# Shaping a nanobody against a bacterial MmcQ-like protein

The target was a bacterial MmcQ-like protein, possibly a single domain of a longer chain. Its binding site combined lysine-rich strands with loops that presented hydrophobic side chains and exposed backbone. The binder was a 118-residue nanobody.

Target sequence: MNIEEYREYCINKKGVTESFPFGKLPDVLVFKVLGKMFTATDISSFKAISVKCNPDDVDILRETYAAVQPPSYMSKKHWNKIIIDHSIPDILIKQWIDDSYDLVVKKLPVRERNKLKES

Starting nanobody: QVQLVESGGGLVQAGGSLRLSCAASGFTFDDYPMAWFRRAPGKEREFVAAILSDGGSTFYTDSVKGRFTISRDHAKNTVSLQMNSLRPEDTAVYYCATADLEEFKYYWGQGTRVTVSA

The two are predicted to dock like this:
């Protein structure tokens, strides 16, 4: 997976916007669903992505996959960093992006969640 | 409540050094990135340096690479900026910053003034 494929996969999900939370520098790109972050990366290097995880699973994933590590920007309890080193198949990376999206959507207020159902 | 308090600014001649410090409280310091920004007179605030919570990933704007070093001390909840080979164009108010990216919230200190004379 390269940066163009990652960006395209994320932005094509319903209700997704992208932003650079640090402005011009550093080059951190964040994808949000209805204003809540579900994935982020350093766009200039694209060495890793961050995704939200069920807290019951974060340690299991880190123990199972060498490329899954504690995050650099957010809570170590709720987020994992996935190293893009070809050891994790693209289909699994996409599944973890989808899982993160769904976790964030599930925690949105009902009114916000309903906006996604009607589009 | 998030608090960031900078110190260590002052007047220094070109070629000199200063070390800025930022004391952080009110959040889980170990989980968050820390950064320094600066604002020169009449200019917008610009990124200077950042250090991630992963124990060593650092980022610098091009004009300070090789001269400035960012570091953090997890035991003291402080972030520091060692500034060597200072130039008059480094004159600015320097701000310590952090971000809660999940809530898209940014926190800034009050700033500390650095003046570099020719």

Residues are numbered sequentially along each chain, without an antibody numbering scheme. The nanobody's binding loops CDR1 and CDR2 faced mainly the target loop spanning Pro71 to Lys76, while CDR3 reached the target's Pro21, Phe22 and neighboring strands.

All structures and binding outcomes here were computed predictions, not measurements. Each candidate was made from, and compared with, the best design so far, called the parent sequence.

## 1. Tyr106→Glu

In CDR3, Tyr106 hydrogen-bonded to the backbone of target Pro21. With glutamate there, predicted affinity fell, and no reliable binding pose emerged. Glutamate probably could not replace the tyrosine hydroxyl as a hydrogen-bond donor.

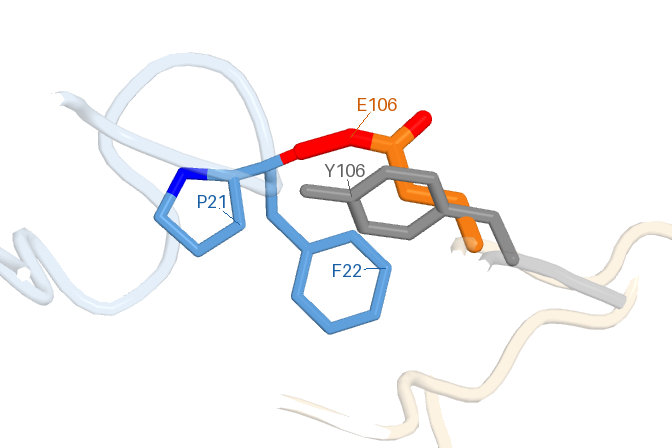
Tyr106→Glu beside target Pro21 and Phe22, with the old side chain gray, the new one orange and target residues blue. Dashes in these pictures mark polar contacts in a single prediction; the text goes by what most predictions agree on, which may be fewer bonds.

## 2. Leu52→Ser

The nanobody's Leu52, in CDR2, rested against target Ser72 and Tyr73. Serine was predicted to destabilize the complex. The binder's placement became uncertain, perhaps because a small polar side chain left the target's aromatic ring poorly covered.

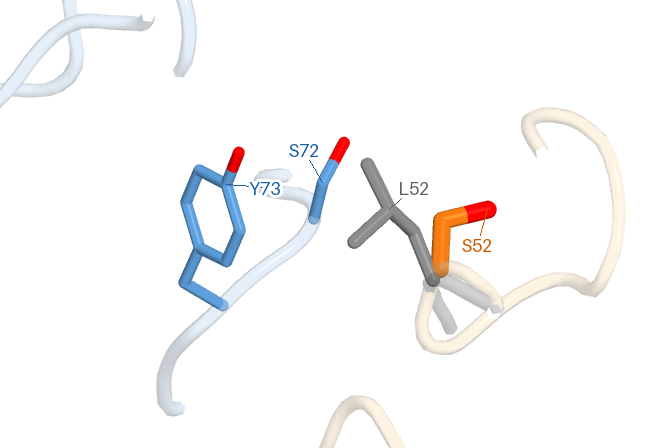
Leu52→Ser, overlaid on the parent's pose, near target Ser72 and Tyr73.

## 3. Leu101→Ile

Leu101 of CDR3 sat in a hydrophobic patch formed by target Pro21, Phe22, Met37 and Tyr73. Isoleucine was expected to enhance affinity, and this candidate became the parent sequence.

Ile101 touched the same residues, while binder Pro33 gained contact with target Phe22. Branching closer to the backbone may have fitted the patch more snugly.

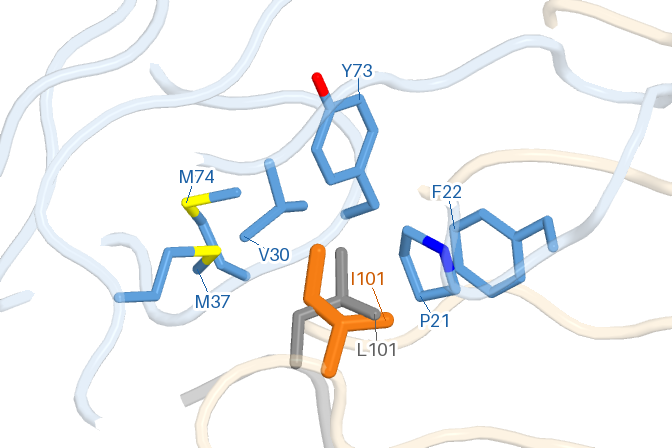
Leu101→Ile among target Pro21, Phe22, Met37 and Tyr73.

## 4. Glu102→Tyr

Glu102 in CDR3 formed a salt bridge with target Lys52, and both hydrogen-bonded to and lay against target Trp79. Predicted affinity fell sharply with tyrosine. The complex could not be modelled with confidence, plausibly because the lysine had lost its charged partner.

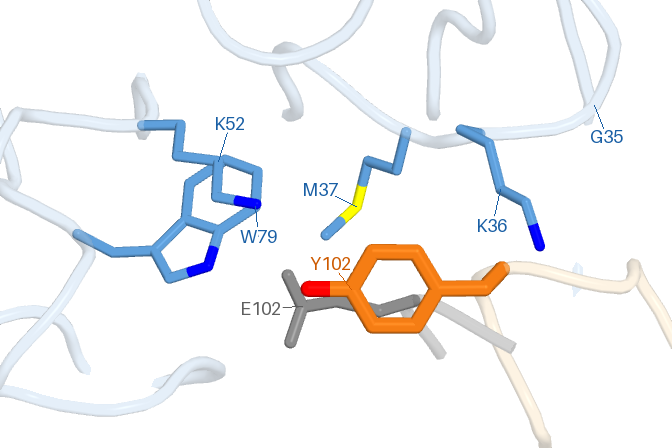
Glu102→Tyr near target Met37, Lys52 and Trp79.

## 5. Phe104→Asp

The ring of CDR3's Phe104 leaned on target Pro21 and Lys32. Aspartate was predicted to stabilize the complex greatly and was carried forward.

Asp104 formed a salt bridge with target Lys32, although binder Glu103 lost its own with target Lys36. Pairing with the charge of Lys32 was apparently worth more than covering it with a ring.

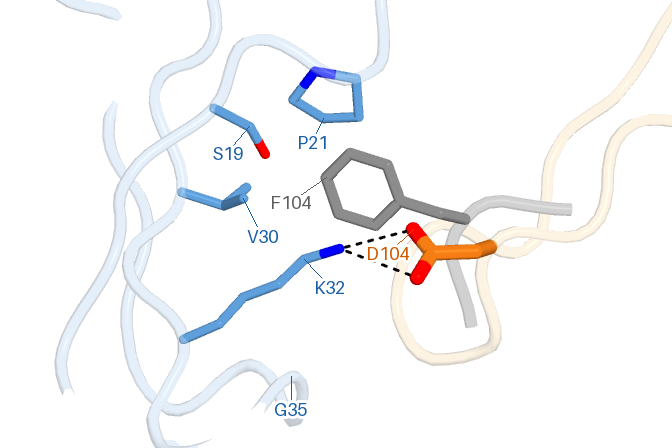
Phe104→Asp beside target Pro21, Val30 and Lys32.

## 6. Asp104→Tyr

This substitution put an aromatic ring in place of the aspartate paired with target Lys32. It was expected to reduce affinity substantially.

Tyr104 contacted target Pro21 but made no salt bridge, and binder Leu52 lost contact with target Ser72. That both aromatic residues trailed aspartate suggested a preference for negative charge.

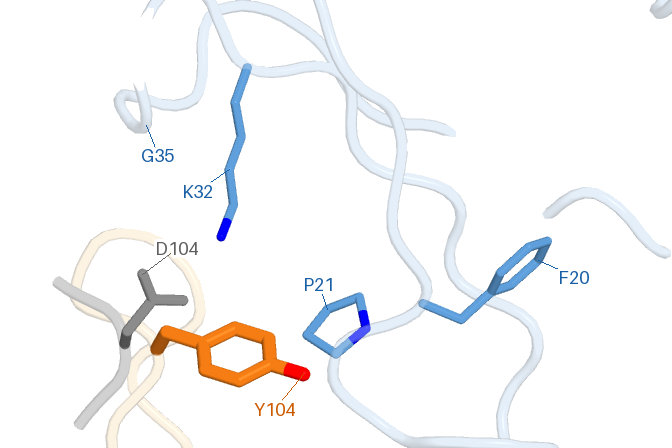
Asp104→Tyr near target Phe20, Pro21 and Lys32.

## 7. Glu102→Tyr and Tyr106→Val

In the parent sequence, Glu102 engaged target Lys52, Trp79 and Met37, while Tyr106 bonded to the backbone of target Pro21. Replacing both was predicted to destabilize the complex severely.

No dependable pose was found. Tyr102 had been very costly alone, so valine's share remained unknown.

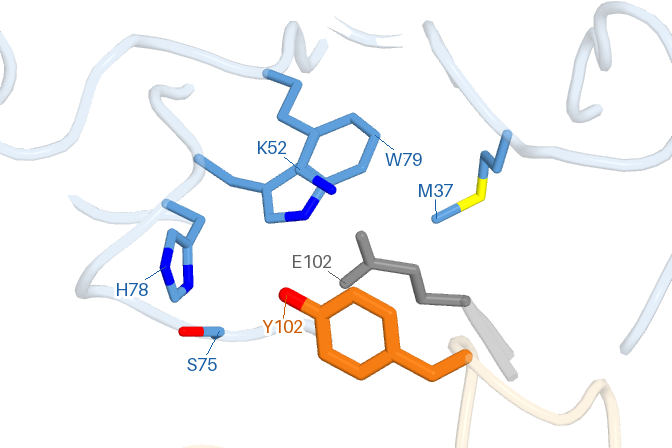
Glu102→Tyr, overlaid on the parent's pose, near target Met37, Lys52 and Trp79.

## 8. Asp30→Leu and Phe59→Leu

Asp30 in CDR1 made a backbone hydrogen bond to target Lys76, and Phe59 in CDR2 lay against target Pro26. With leucine at both positions, predicted affinity fell steeply.

Both leucines only grazed the target. Binder Asp31 also lost its backbone bond to target Met74, and gains elsewhere, including a salt bridge from binder Asp54 to target Lys81, did not compensate. The loops may have shifted, but neither substitution could be singled out.

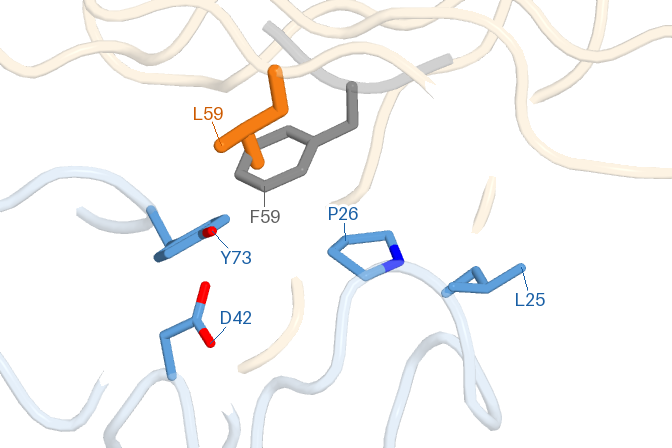
Phe59→Leu near target Leu25, Pro26 and Tyr73.

## 9. Ser53→Tyr

Ser53 of CDR2 hydrogen-bonded to the backbone of target Ser72 through its own backbone and its hydroxyl. Tyrosine was expected to reduce affinity greatly. It yielded no convincing pose, probably because such closely paired backbones left little room for a ring.

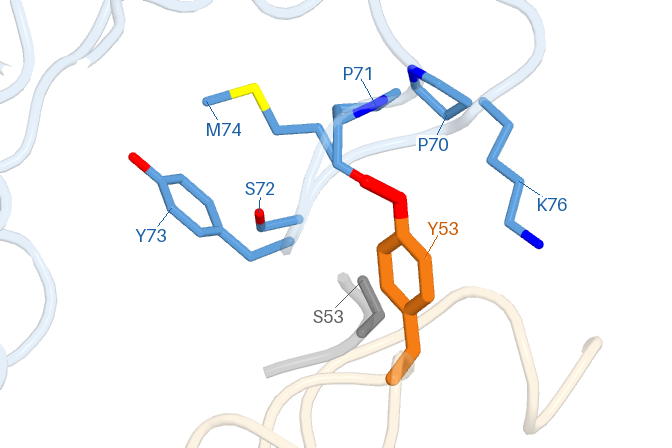
Ser53→Tyr beside target Pro71, Ser72, Tyr73 and Lys76.

## 10. Glu102→Leu

Here leucine replaced the glutamate that contacted target Lys52, Trp79 and Met37. A large fall in predicted affinity followed, and the binding geometry was unresolved. Leucine is close to glutamate in size, which suggested that charge and hydrogen bonding mattered more than filling the space.

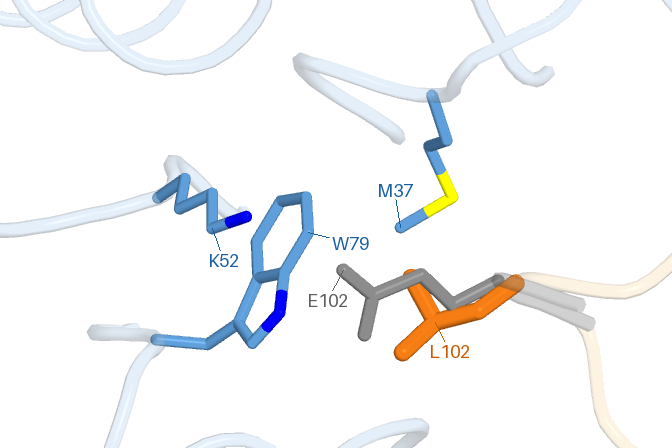
Glu102→Leu among target Met37, Lys52 and Trp79.

## 11. Tyr32→Leu and Pro33→Leu

In CDR1, Tyr32 only brushed target Tyr73, while Pro33 sat against target Phe22 and Tyr73. Together, the substitutions were predicted to stabilize the complex, and both entered the parent sequence.

Leu32 stayed marginal, whereas Leu33 contacted target Phe22 and Pro26. Binder Asp31 traded packing against target Lys76 for a hydrogen bond to its backbone and settled against target Met74. Binder Leu52 also regained target Tyr73. Better hydrophobic coverage or a reseated loop could explain the gain, which belonged to the pair.

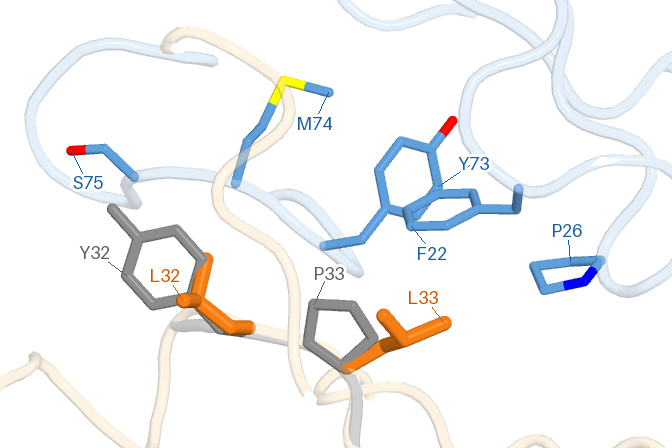
Tyr32→Leu and Pro33→Leu near target Phe22, Pro26, Tyr73 and Met74.

## 12. Leu52→Ile and Ser53→Asp

Binder Leu52 covered target Ser72 and Tyr73, and Ser53 now hydrogen-bonded to target Lys76 as well as Ser72. Changing both was expected to reduce affinity markedly.

Ile52 kept only Tyr73. Asp53 bonded to the backbone of target Tyr73 and formed a salt bridge with Lys76, but gave up Ser72. Binder Asp30 and Asp31 lost hydrogen bonds to that lysine, so the new charge pair seemed a poor exchange for the existing network.

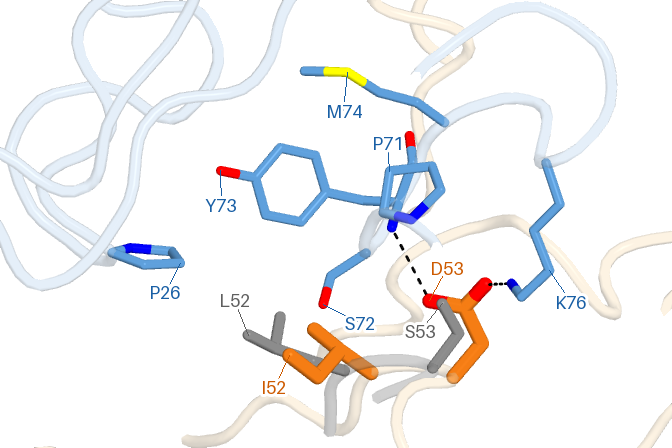
Leu52→Ile and Ser53→Asp beside target Ser72, Tyr73 and Lys76.

## 13. Ser53→Leu

Leucine took the place of the serine bonded to target Ser72 and Lys76. Predicted affinity fell far below the parent's, with no trustworthy pose. Like tyrosine, leucine was probably too bulky, and its side chain could form no hydrogen bonds.

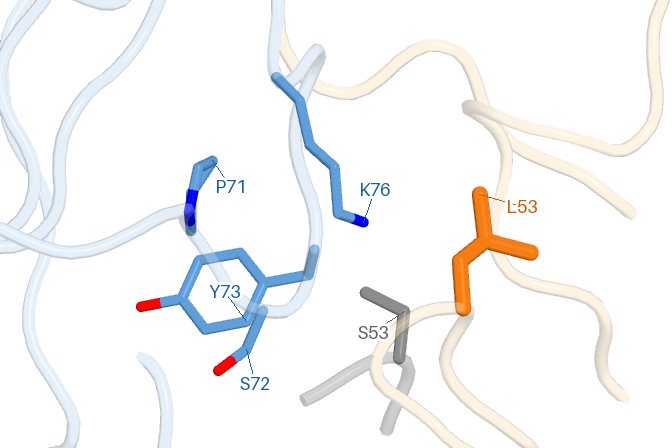
Ser53→Leu near target Pro71, Ser72, Tyr73 and Lys76.

## 14. Asp31→Gln and Phe59→Tyr

Binder Asp31 ran along target Met74, Ser75 and Lys76, forming a salt bridge with the lysine. Binder Phe59 covered target Leu25 and Pro26. This candidate was predicted to destabilize the complex strongly.

Gln31 kept the backbone bond to Met74 and contact with Ser75 but lost Lys76, while Tyr59 retained only Pro26. Either loss could have contributed.

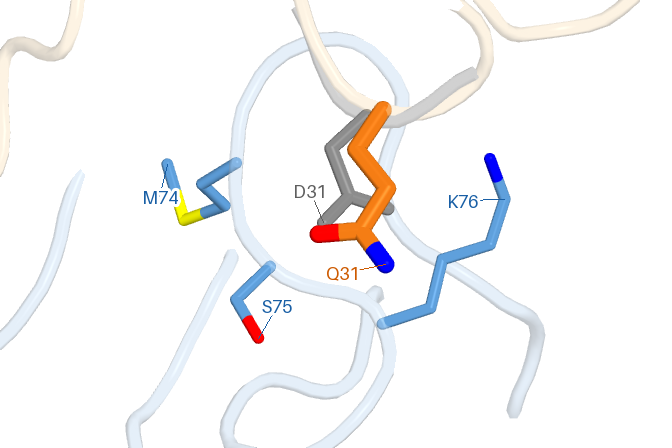
Asp31→Gln beside target Met74, Ser75 and Lys76.

## 15. Ile101→Leu and Glu102→Tyr

In CDR3, Ile101 occupied the patch around target Phe22, and Glu102 engaged target Lys52 and Trp79. The combination was expected to reduce affinity by a wide margin.

Leu101 kept the same partners. Tyr102 touched the target's Trp79 and Val104 but offered Lys52 only a hydrogen bond. Given the earlier single substitutions, the missing salt bridge was probably the larger cost.

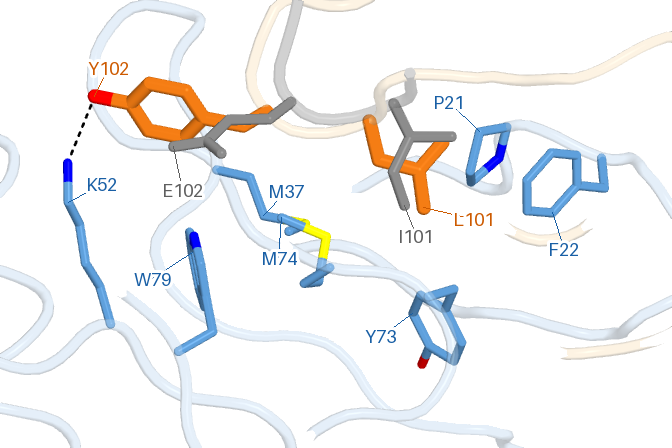
Ile101→Leu and Glu102→Tyr among target Phe22, Met37, Lys52 and Trp79.

## 16. Asp31→Gln

This time only binder Asp31, the partner of target Met74, Ser75 and Lys76, was changed. Predicted affinity fell sharply.

Gln31 lost the salt bridge and hydrogen bond to Lys76 and the packing against Met74, and binder Ser53 also let go of Lys76. Glutamine was thus damaging even with binder Phe59 intact, likely because this position needed a short, charged side chain.

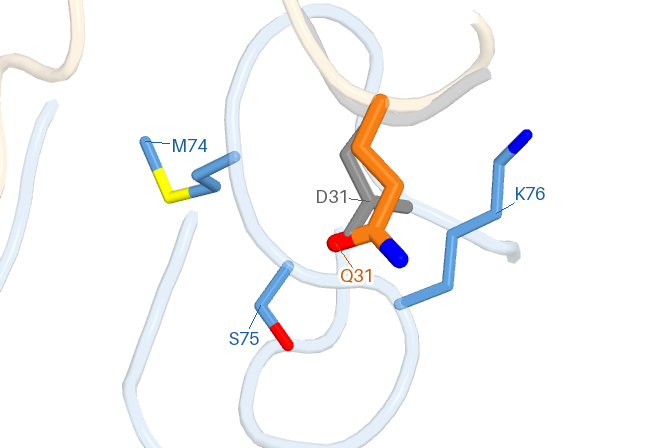
Asp31→Gln with target Met74, Ser75 and Lys76.

## What this target wants from a binder

Candidate 11 was the best overall, with predicted affinity far above that of the start and a confidently modelled interface. It carried Tyr32→Leu, Pro33→Leu, Leu101→Ile and Phe104→Asp.

Final nanobody: QVQLVESGGGLVQAGGSLRLSCAASGFTFDDLLMAWFRRAPGKEREFVAAILSDGGSTFYTDSVKGRFTISRDHAKNTVSLQMNSLRPEDTAVYYCATADIEEDKYYWGQGTRVTVSA

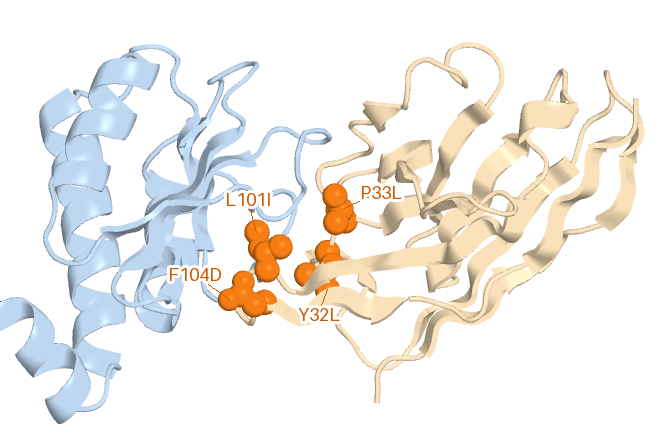
The final complex, with the target pale blue, the binder pale orange and side chains that differ from the start as orange spheres.

The predictions favored well-placed acidic side chains, with binder Asp31, Glu102 and Asp104 facing target Lys76, Lys52 and Lys32, respectively. They also favored hydrophobic cover for the target's loops. On the binder, that meant isoleucine over leucine at 101, leucine over serine at 52, and leucines at 32 and 33 as a pair, with Phe47 and Phe59 resting against target Leu25.

Hydrogen bonds to the target's backbone completed the interface, from the binder's small Ser53 to target Ser72 and from its Tyr106 to target Pro21. The predictions argued against neutral replacements at binder positions 31, 102 and 104, bulk at 53 and glutamate at 106, and against adding a salt bridge at the expense of the hydrogen bonds along target Ser72 to Lys76.